The target was DinB, a damage-inducible protein from Pseudomonadota, in a sequence that may represent a single domain. Its binding site combined a helical surface with neighbouring loops and a strand.

Target sequence: MIKQLIGYKAWANRELFDCLLALPTDIASEPRHTIIRLLNHVHVVDQIFRAHLSATQHGHRALNTLATPSLNELWAAVQEMDQWYLGYTSGLTDEQLQQRLDFVFVDGTAGNLSRAEMLLHVVNHGTYHRGAVGELLHQCSSAPPRDVLTRYF

Starting minibinder, 70 residues long: MPTAEELIAELARYSPAIGAEAEAIYSDGGRSMADFFRLLDLVHDYQKDNGPDPDLEDAAEAFLRFFEDY

Modelled complex:
């Protein structure tokens, strides 16, 4: 199930970024900036959990960056991240998915979650914020993609 | 560790607009990510006009950690 959800994450991100990249170039509005900031926030959290899952360092001290990336830069980074999660999860056994890992949250508090719980959070967190992005697109009179898990299945 | 109130005061010394946004976030209990983005945009704009300021960045990040979860 978790491997399918990571596939859904990658599919949903591609559907959304294809929509965003097709927006008219004369749309320069508060909603567009907020959309990029939200998706960048999702990406920062993805980077943090990638580091925890792979026992590497991420360097983030907050969940948002000071600078806002361009849409093209963000999409390139998200694509690479989605491919990493697909590769990482494809190589896991059920025993490895159930293994608990110790880590430290950016606020310094101790965390202990299984790989499955961390991956589930990554998928769920992305889905939560893509929902907000969909509403912002609607407010811009743009049709958001149909981000529904049963459509991916 | 500084309190959220101490960080608001520090942020306000850089700019009334930065201080006001931090106060708004504190009063709301951090329920709107759009408010976090406005604070970060104000800090970014301040640094465009005044040059990079690591102490300002640290204060803004520390302040937002009171309200951010993941």
């Amino acid at each position: 199930m978790i491997k399918q959800l990571i596939g859904y994450k990658a599919w949903a991100n591609r559907e959304l970024f294809d929509c965003l990249l097709a927006l008219p170039t004369d749309i320069a509005s508060e909603p567009r900036h907020t959309i990029i900031r939200l998706l960048n926030h999702v990406h920062v959290v993805d980077q943090i959990f990638r580091a925890h899952l792979s026992a590497t360092q991420h360097g983030h001290r907050a969940l948002n960056t000071l600078a806002t990336p361009s849409l093209n830069e963000l999409w390139a980074a998200v694509q690479e991240m989605d491919q990493w999660y697909l590769g990482y999860t494809s190589g896991l056994t059920d025993e490895q998915l159930q293994q608990r890992l110790d880590f430290v949250f950016v606020d310094g508090t101790a965390g202990n979650l299984s790989r499955a719980e961390m991956l589930l959070h990554v998928v769920n967190h992305g889905t939560y914020h893509r929902g907000a992005v969909g509403e912002l697109l609607h407010q811009c009179s743009s049709a958001p993609p149909r981000d529904v898990l049963t459509r991916y299945f | 560790m500084p309190t959220a109130e101490e960080l608001i005061a520090e942020l306000a010394r850089y700019s009334p607009a930065i201080g006001a946004e931090a106060e708004a976030i504190y009063s709301d209990g951090g329920r709107s990510m759009a408010d976090f983005f406005r604070l970060l945009d104000l800090v970014h704009d301040y640094q465009k006009d005044n040059g990079p300021d690591p102490d300002l960045e640290d204060a803004a990040e520390a302040f937002l950690r009171f309200f951010e979860d993941y």

All structures and binding outcomes here were computed, not measured.

On the binder's third helix, Met33, Phe37 and Asp41 faced the target's helical surface, while Leu40, Val43 and His44 met a target loop running from Arg61 to Ala67. The fourth helix also lay along that loop, and the binder's terminal Tyr70 sat among the target's hydrophobic Ile48, Phe49, Leu63, Phe105 and Val106. Each candidate was made from, and compared with, the best design so far, called the reference.

When Arg65Glu was engineered into the binder's fourth helix, the target was predicted to find it a looser partner. The arginine had hydrogen-bonded to the backbone of target Arg61, despite their like charges, and rested against target Asp107. Glutamate kept only the Asp107 contact, and placing one negative charge beside another probably accounted for the decline. The mutation was dropped.

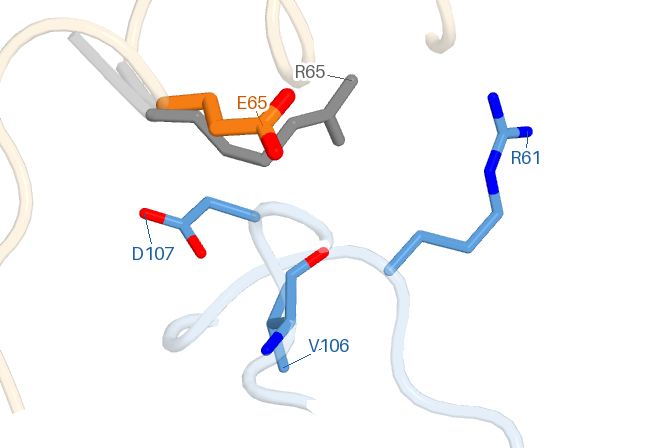
Arg65Glu near target Arg61, Val106 and Asp107, with the old side chain in gray, the new in orange and target residues in blue. In every panel, a dashed line is a polar contact in that particular model; only those that persist from model to model count as bonds in the text.

All told, the Phe37Gln candidate was computed to bind far more weakly. From the third helix, phenylalanine had lain against target Thr34, Arg37 and Leu38; with glutamine, the binder could not be placed reliably. A flexible, polar amide was presumably a poor substitute for a broad nonpolar ring, and phenylalanine stayed.

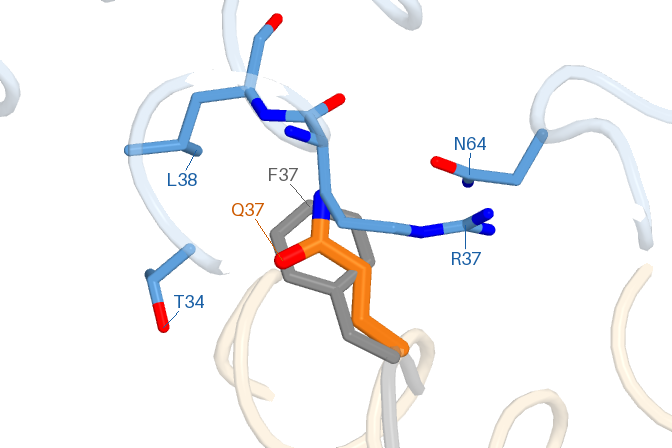
Phe37Gln with target Thr34, Arg37, Leu38 and Asn64.

With Asp69Lys installed, the design proved a roughly equivalent binder in the prediction. Aspartate, in the binder's terminal loop, had only grazed target Leu63, and lysine merely brushed target His41 and Leu63. So marginal a position apparently tolerated either charge. The reference was unchanged.

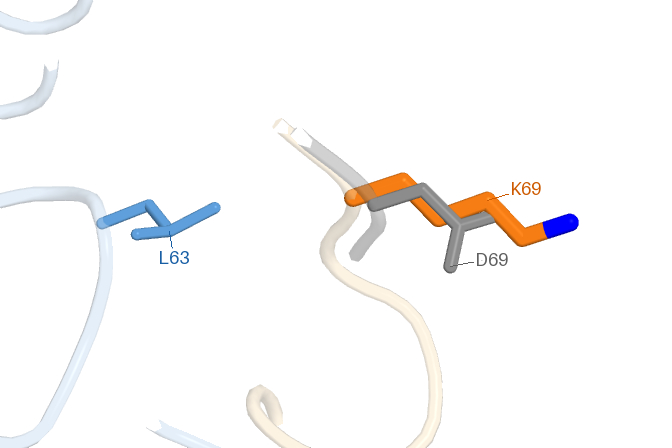
Asp69Lys beside target Leu63.

From what the model said, Leu40Gln likely diminished binding. Leucine on the third helix had rested on target Asn64, whereas glutamine hydrogen-bonded to target Arg37 and touched Leu66. Meanwhile, binder Asp41 lost its salt bridge to that arginine, and binder Glu68 lost its hydrogen bonds to target Asn64 and the Leu63 backbone. The new bond seemed to cost more than it supplied, and the mutation was discarded.

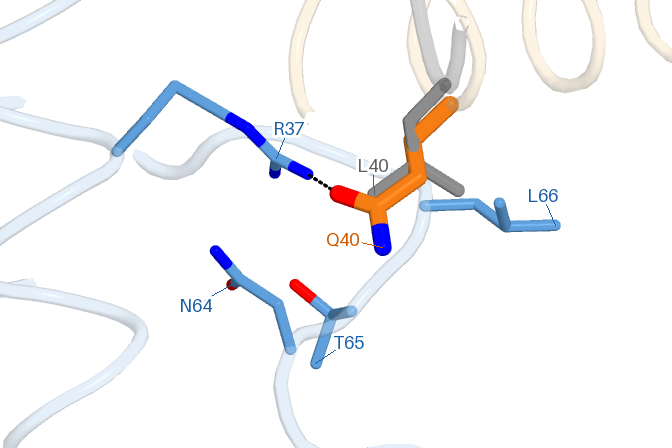
Leu40Gln among target Arg37, Asn64, Thr65 and Leu66.

Once Ala34Leu was built into the third helix, the target was expected to find the binder a tighter partner. Alanine had made no lasting contact, and the longer leucine just reached target Thr34. A little added nonpolar surface may have helped, although so light a touch hardly explained the gain. This candidate became the reference.

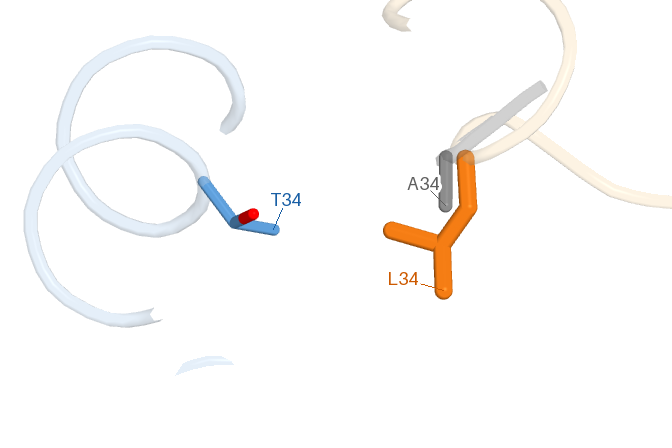
Ala34Leu beside target Thr34.

Overall, the Met33Tyr + Phe37Arg + Asp58Glu + Glu68Arg candidate was predicted to bind far more weakly. No dependable bound arrangement emerged. The mutations had altered the binder's packing against the target helix, its salt bridge to target Arg61 and its hydrogen bonding to target Leu63 and Asn64 all at once. Loss of the Phe37 ring was a plausible contributor, given the glutamine result, but no single cause could be isolated. None was kept.

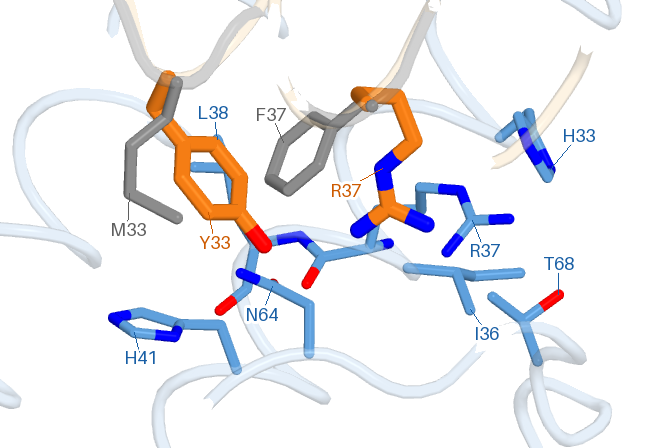
Phe37Arg + Met33Tyr overlaid on the reference pose, with target His33, Arg37, Leu38 and His41.

Carrying Met33Ala, the design was modelled as an inferior binder. Methionine had reached from the third helix to target His41, but the methyl group of alanine found no steady partner. The position apparently needed enough length to span the gap, so methionine was retained.

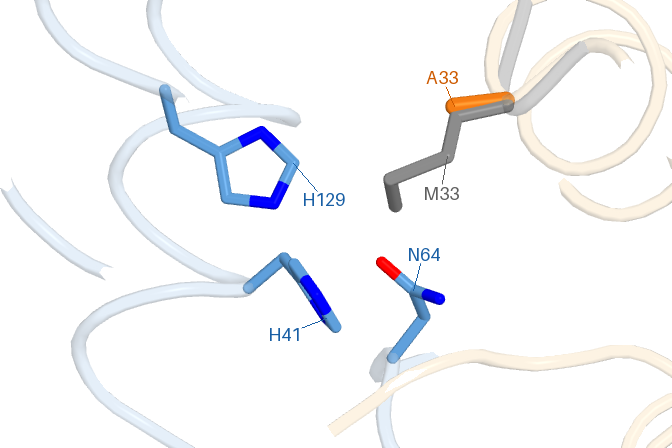
Met33Ala with target His41, Asn64 and His129.

According to the model, Asp41Ala likely diminished binding greatly. This third-helix aspartate had lain against target His33, hydrogen-bonded to it and formed a salt bridge with target Arg37. Alanine did none of this, and binder Leu40 and His44 also lost touch with target Asn64 and Ala67, respectively. The carboxylate thus seemed to help seat the whole helix, and it remained in the reference.

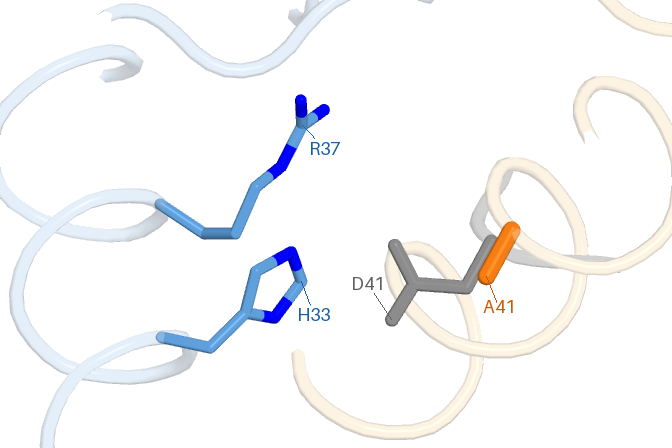
Asp41Ala facing target His33 and Arg37.

With Met33Trp + Val43Ala + Glu57Arg + Glu68Lys engineered in, the binder became a much looser predicted partner. Tryptophan reached target His41 and His129, and both Ala43 and Arg57 of the binder still touched target Leu66. However, Arg57 brought positive charge near target Arg61, and the lysine gave up glutamate's hydrogen bonds to target Leu63 and Asn64, only skimming Asp107. Binder Tyr70 also lost target Ile48 and Phe49 and its bond to the Val106 backbone. Repulsion and a loosened tail could both have contributed, and the set was rejected.

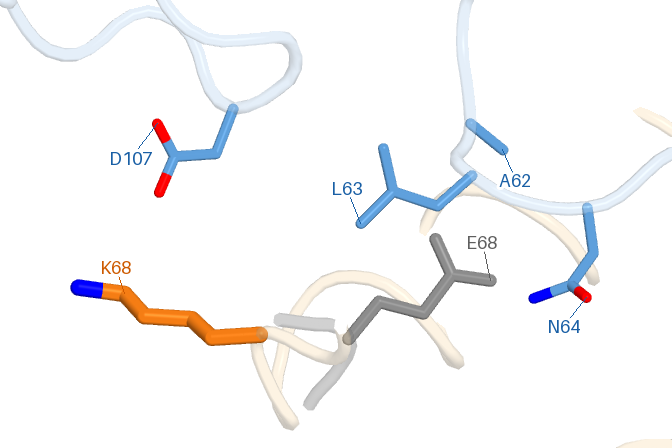
Glu68Lys with target Ala62, Leu63, Asn64 and Asp107.

Taken as a whole, the Met33Phe + Glu61Arg + Arg65Thr + Glu68Arg candidate bound far more weakly in the computation. Phenylalanine exchanged target His41 for Leu38 and His129. Binder Arg68 left target Leu63 and Asn64 to touch Phe105, form a salt bridge with Asp107 and hydrogen-bond to Thr109. On the fourth helix, threonine retained only target Asp107, while the new binder Arg61 sat against the target's own Arg61. The fresh contacts evidently did not offset the lost ones and the likely repulsion, so the reference stood.

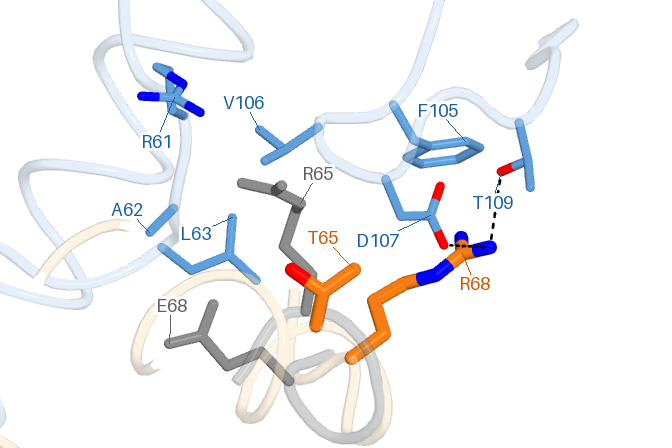
Glu68Arg + Arg65Thr with target Arg61, Leu63, Phe105, Asp107 and Thr109.

With Met33His + Phe37Met + His44Thr + Glu68Trp installed, the design was predicted to be a far inferior binder. Its position on the target was too uncertain for new contacts to be read. The original residues had engaged both the target helix, from Thr34 to His41, and the target loop, from Leu63 to Ala67. Disturbing both surfaces may have removed too much support, and these mutations were left behind.

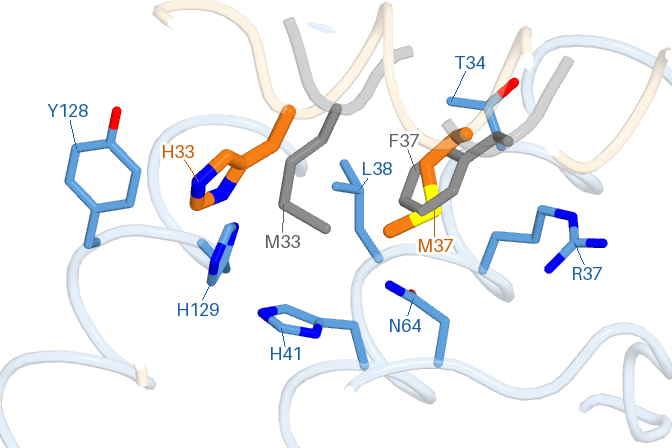
Phe37Met + Met33His with target Thr34, Arg37, Leu38, His41 and His129.

The model indicated that Leu40Tyr likely enhanced binding. In the reference, this third-helix leucine had touched target Asn64 and Leu66. Tyrosine kept both, extended to target Arg37, Ala62 and Thr65, and hydrogen-bonded to the backbone of Leu63 and Asn64. Binder Met33 also gained target His129, although binder Glu68 lost its bond to Asn64. Unlike glutamine earlier, tyrosine offered a broad ring as well as a polar tip and spared the salt bridge of binder Asp41, which probably explained the difference. It joined Ala34Leu in the reference.

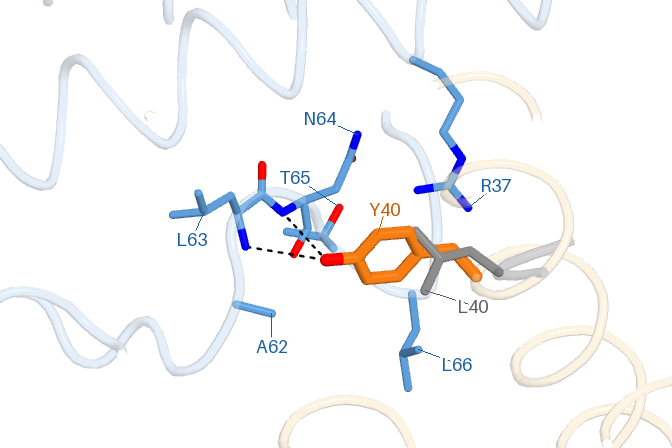
Leu40Tyr with target Arg37 and the loop from Ala62 to Leu66.

When Phe37Leu + Glu61Ala + Arg65Glu + Tyr70Pro was introduced, the target was expected to find the binder a far looser partner. No trustworthy complex was obtained. Binder Tyr70 had nestled among target Val45, Ile48, Phe49, Leu63, Phe105 and Val106, a cluster that proline was unlikely to fill. Yet the candidate also lacked the Phe37 ring, shortened a side chain touching target Ala62 and repeated the unfavorable Arg65Glu, so proline alone could not be blamed. The reference was retained.

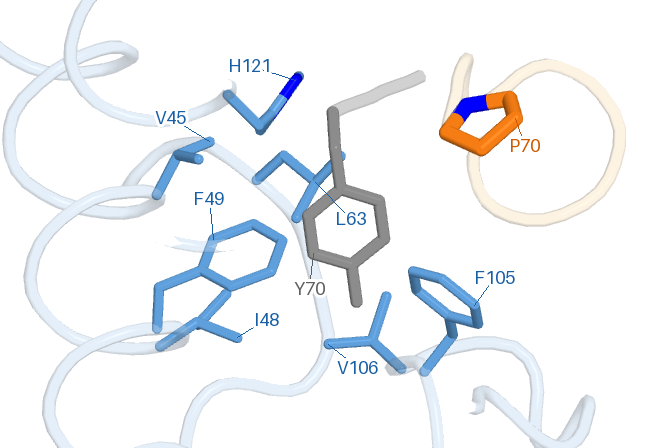
Tyr70Pro overlaid on the reference pose, with target Val45, Ile48, Phe49, Leu63, Phe105 and Val106.

All told, the Asp28Asn + Leu39Phe + Glu61Tyr + Phe66Lys candidate was computed to bind more strongly. On the fourth helix, glutamate had rested on target Ala62, whereas tyrosine covered target Arg61, Ala62 and Leu66. Binder Leu64 gained a contact with Ala62 as binder Tyr40 lost one. The other mutated positions, on the second, third and fourth helices, had no stable target contact before or after. Wider packing by the new ring was the most visible explanation, but the other mutations might have acted through the binder's fold. All four entered the reference.

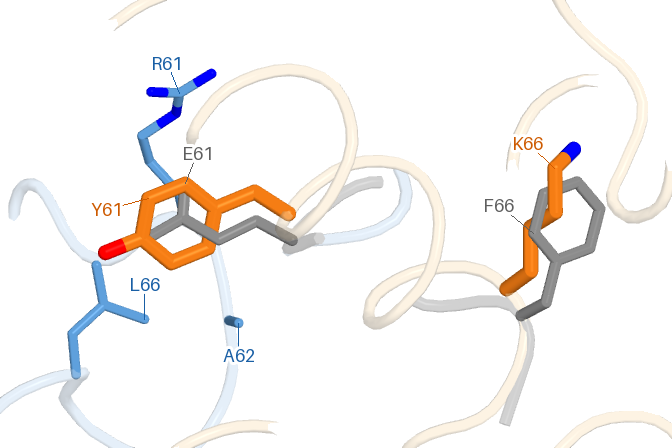
Glu61Tyr + Phe66Lys with target Arg61, Ala62 and Leu66.

With Arg65Tyr in place, the design proved a far inferior binder in the model. Arginine had lain against target Arg61, Val106 and Asp107, but the tyrosine candidate had no well-defined placement. Perhaps a rigid ring could not fit where a flexible chain had, though no new contacts were available to confirm this. The mutation was not adopted.

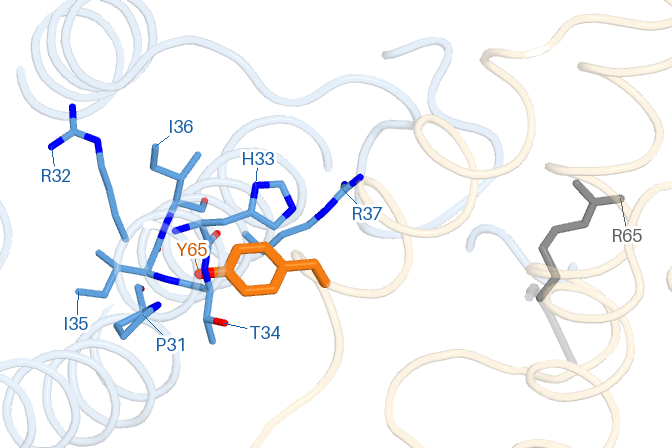
Arg65Tyr overlaid on the reference pose, with target residues Pro31 to Arg37.

From what the model said, Arg65Asn likely had little effect on binding. Asparagine kept target Asp107 but gave up Val106 and Arg61, including the backbone hydrogen bond. Binder Tyr40 regained target Ala62 from binder Leu64, and binder Tyr61 lost target Leu66. The arginine's hydrogen bond therefore seemed dispensable in this setting, suggesting that charge and shape had been the difficulties with glutamate and tyrosine, respectively. The reference kept its arginine.

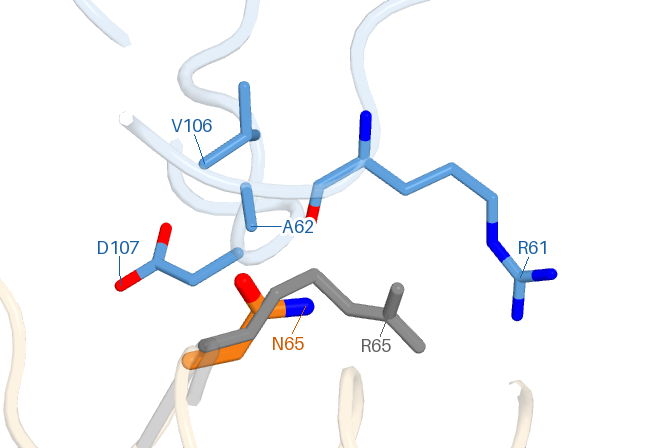
Arg65Asn with target Arg61, Ala62, Val106 and Asp107.

The best design overall carried Asp28Asn + Ala34Leu + Leu39Phe + Leu40Tyr + Glu61Tyr + Phe66Lys. It was predicted to bind far better than the starting design, with a confidently modelled interface.

Final sequence: MPTAEELIAELARYSPAIGAEAEAIYSNGGRSMLDFFRFYDLVHDYQKDNGPDPDLEDAAYAFLRKFEDY

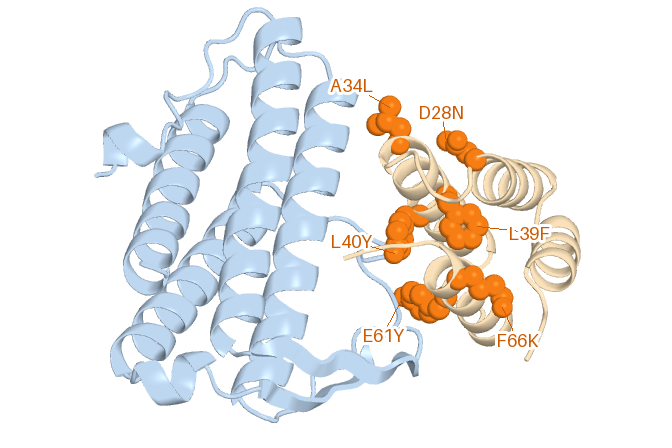
The final complex, with the target in pale blue, the binder in pale orange and side chains that differ from the start as orange spheres.

The predictions favored a binder that engaged the target's helix and loop together. Against the helix, they preferred a long nonpolar side chain at binder position 33, leucine over alanine at 34, phenylalanine at 37, and aspartate at 41 to pair with target His33 and Arg37. Along the loop, they favored tyrosine at binder position 40, combining ring packing with hydrogen bonds to the target backbone. Support for binder Tyr61 over that loop, Glu68 at the backbone of target Leu63 and Tyr70 in the hydrophobic cluster was less direct, because those positions changed only in combination.

Binder position 69 accepted either charge, and 65 accepted arginine or asparagine but disfavored glutamate and especially tyrosine. The predictions also argued against glutamine at binder position 37 or 40, trimming 33 or 41 to alanine and, more tentatively, adding positive charge at 68 or at 57 and 61, next to the target's Arg61.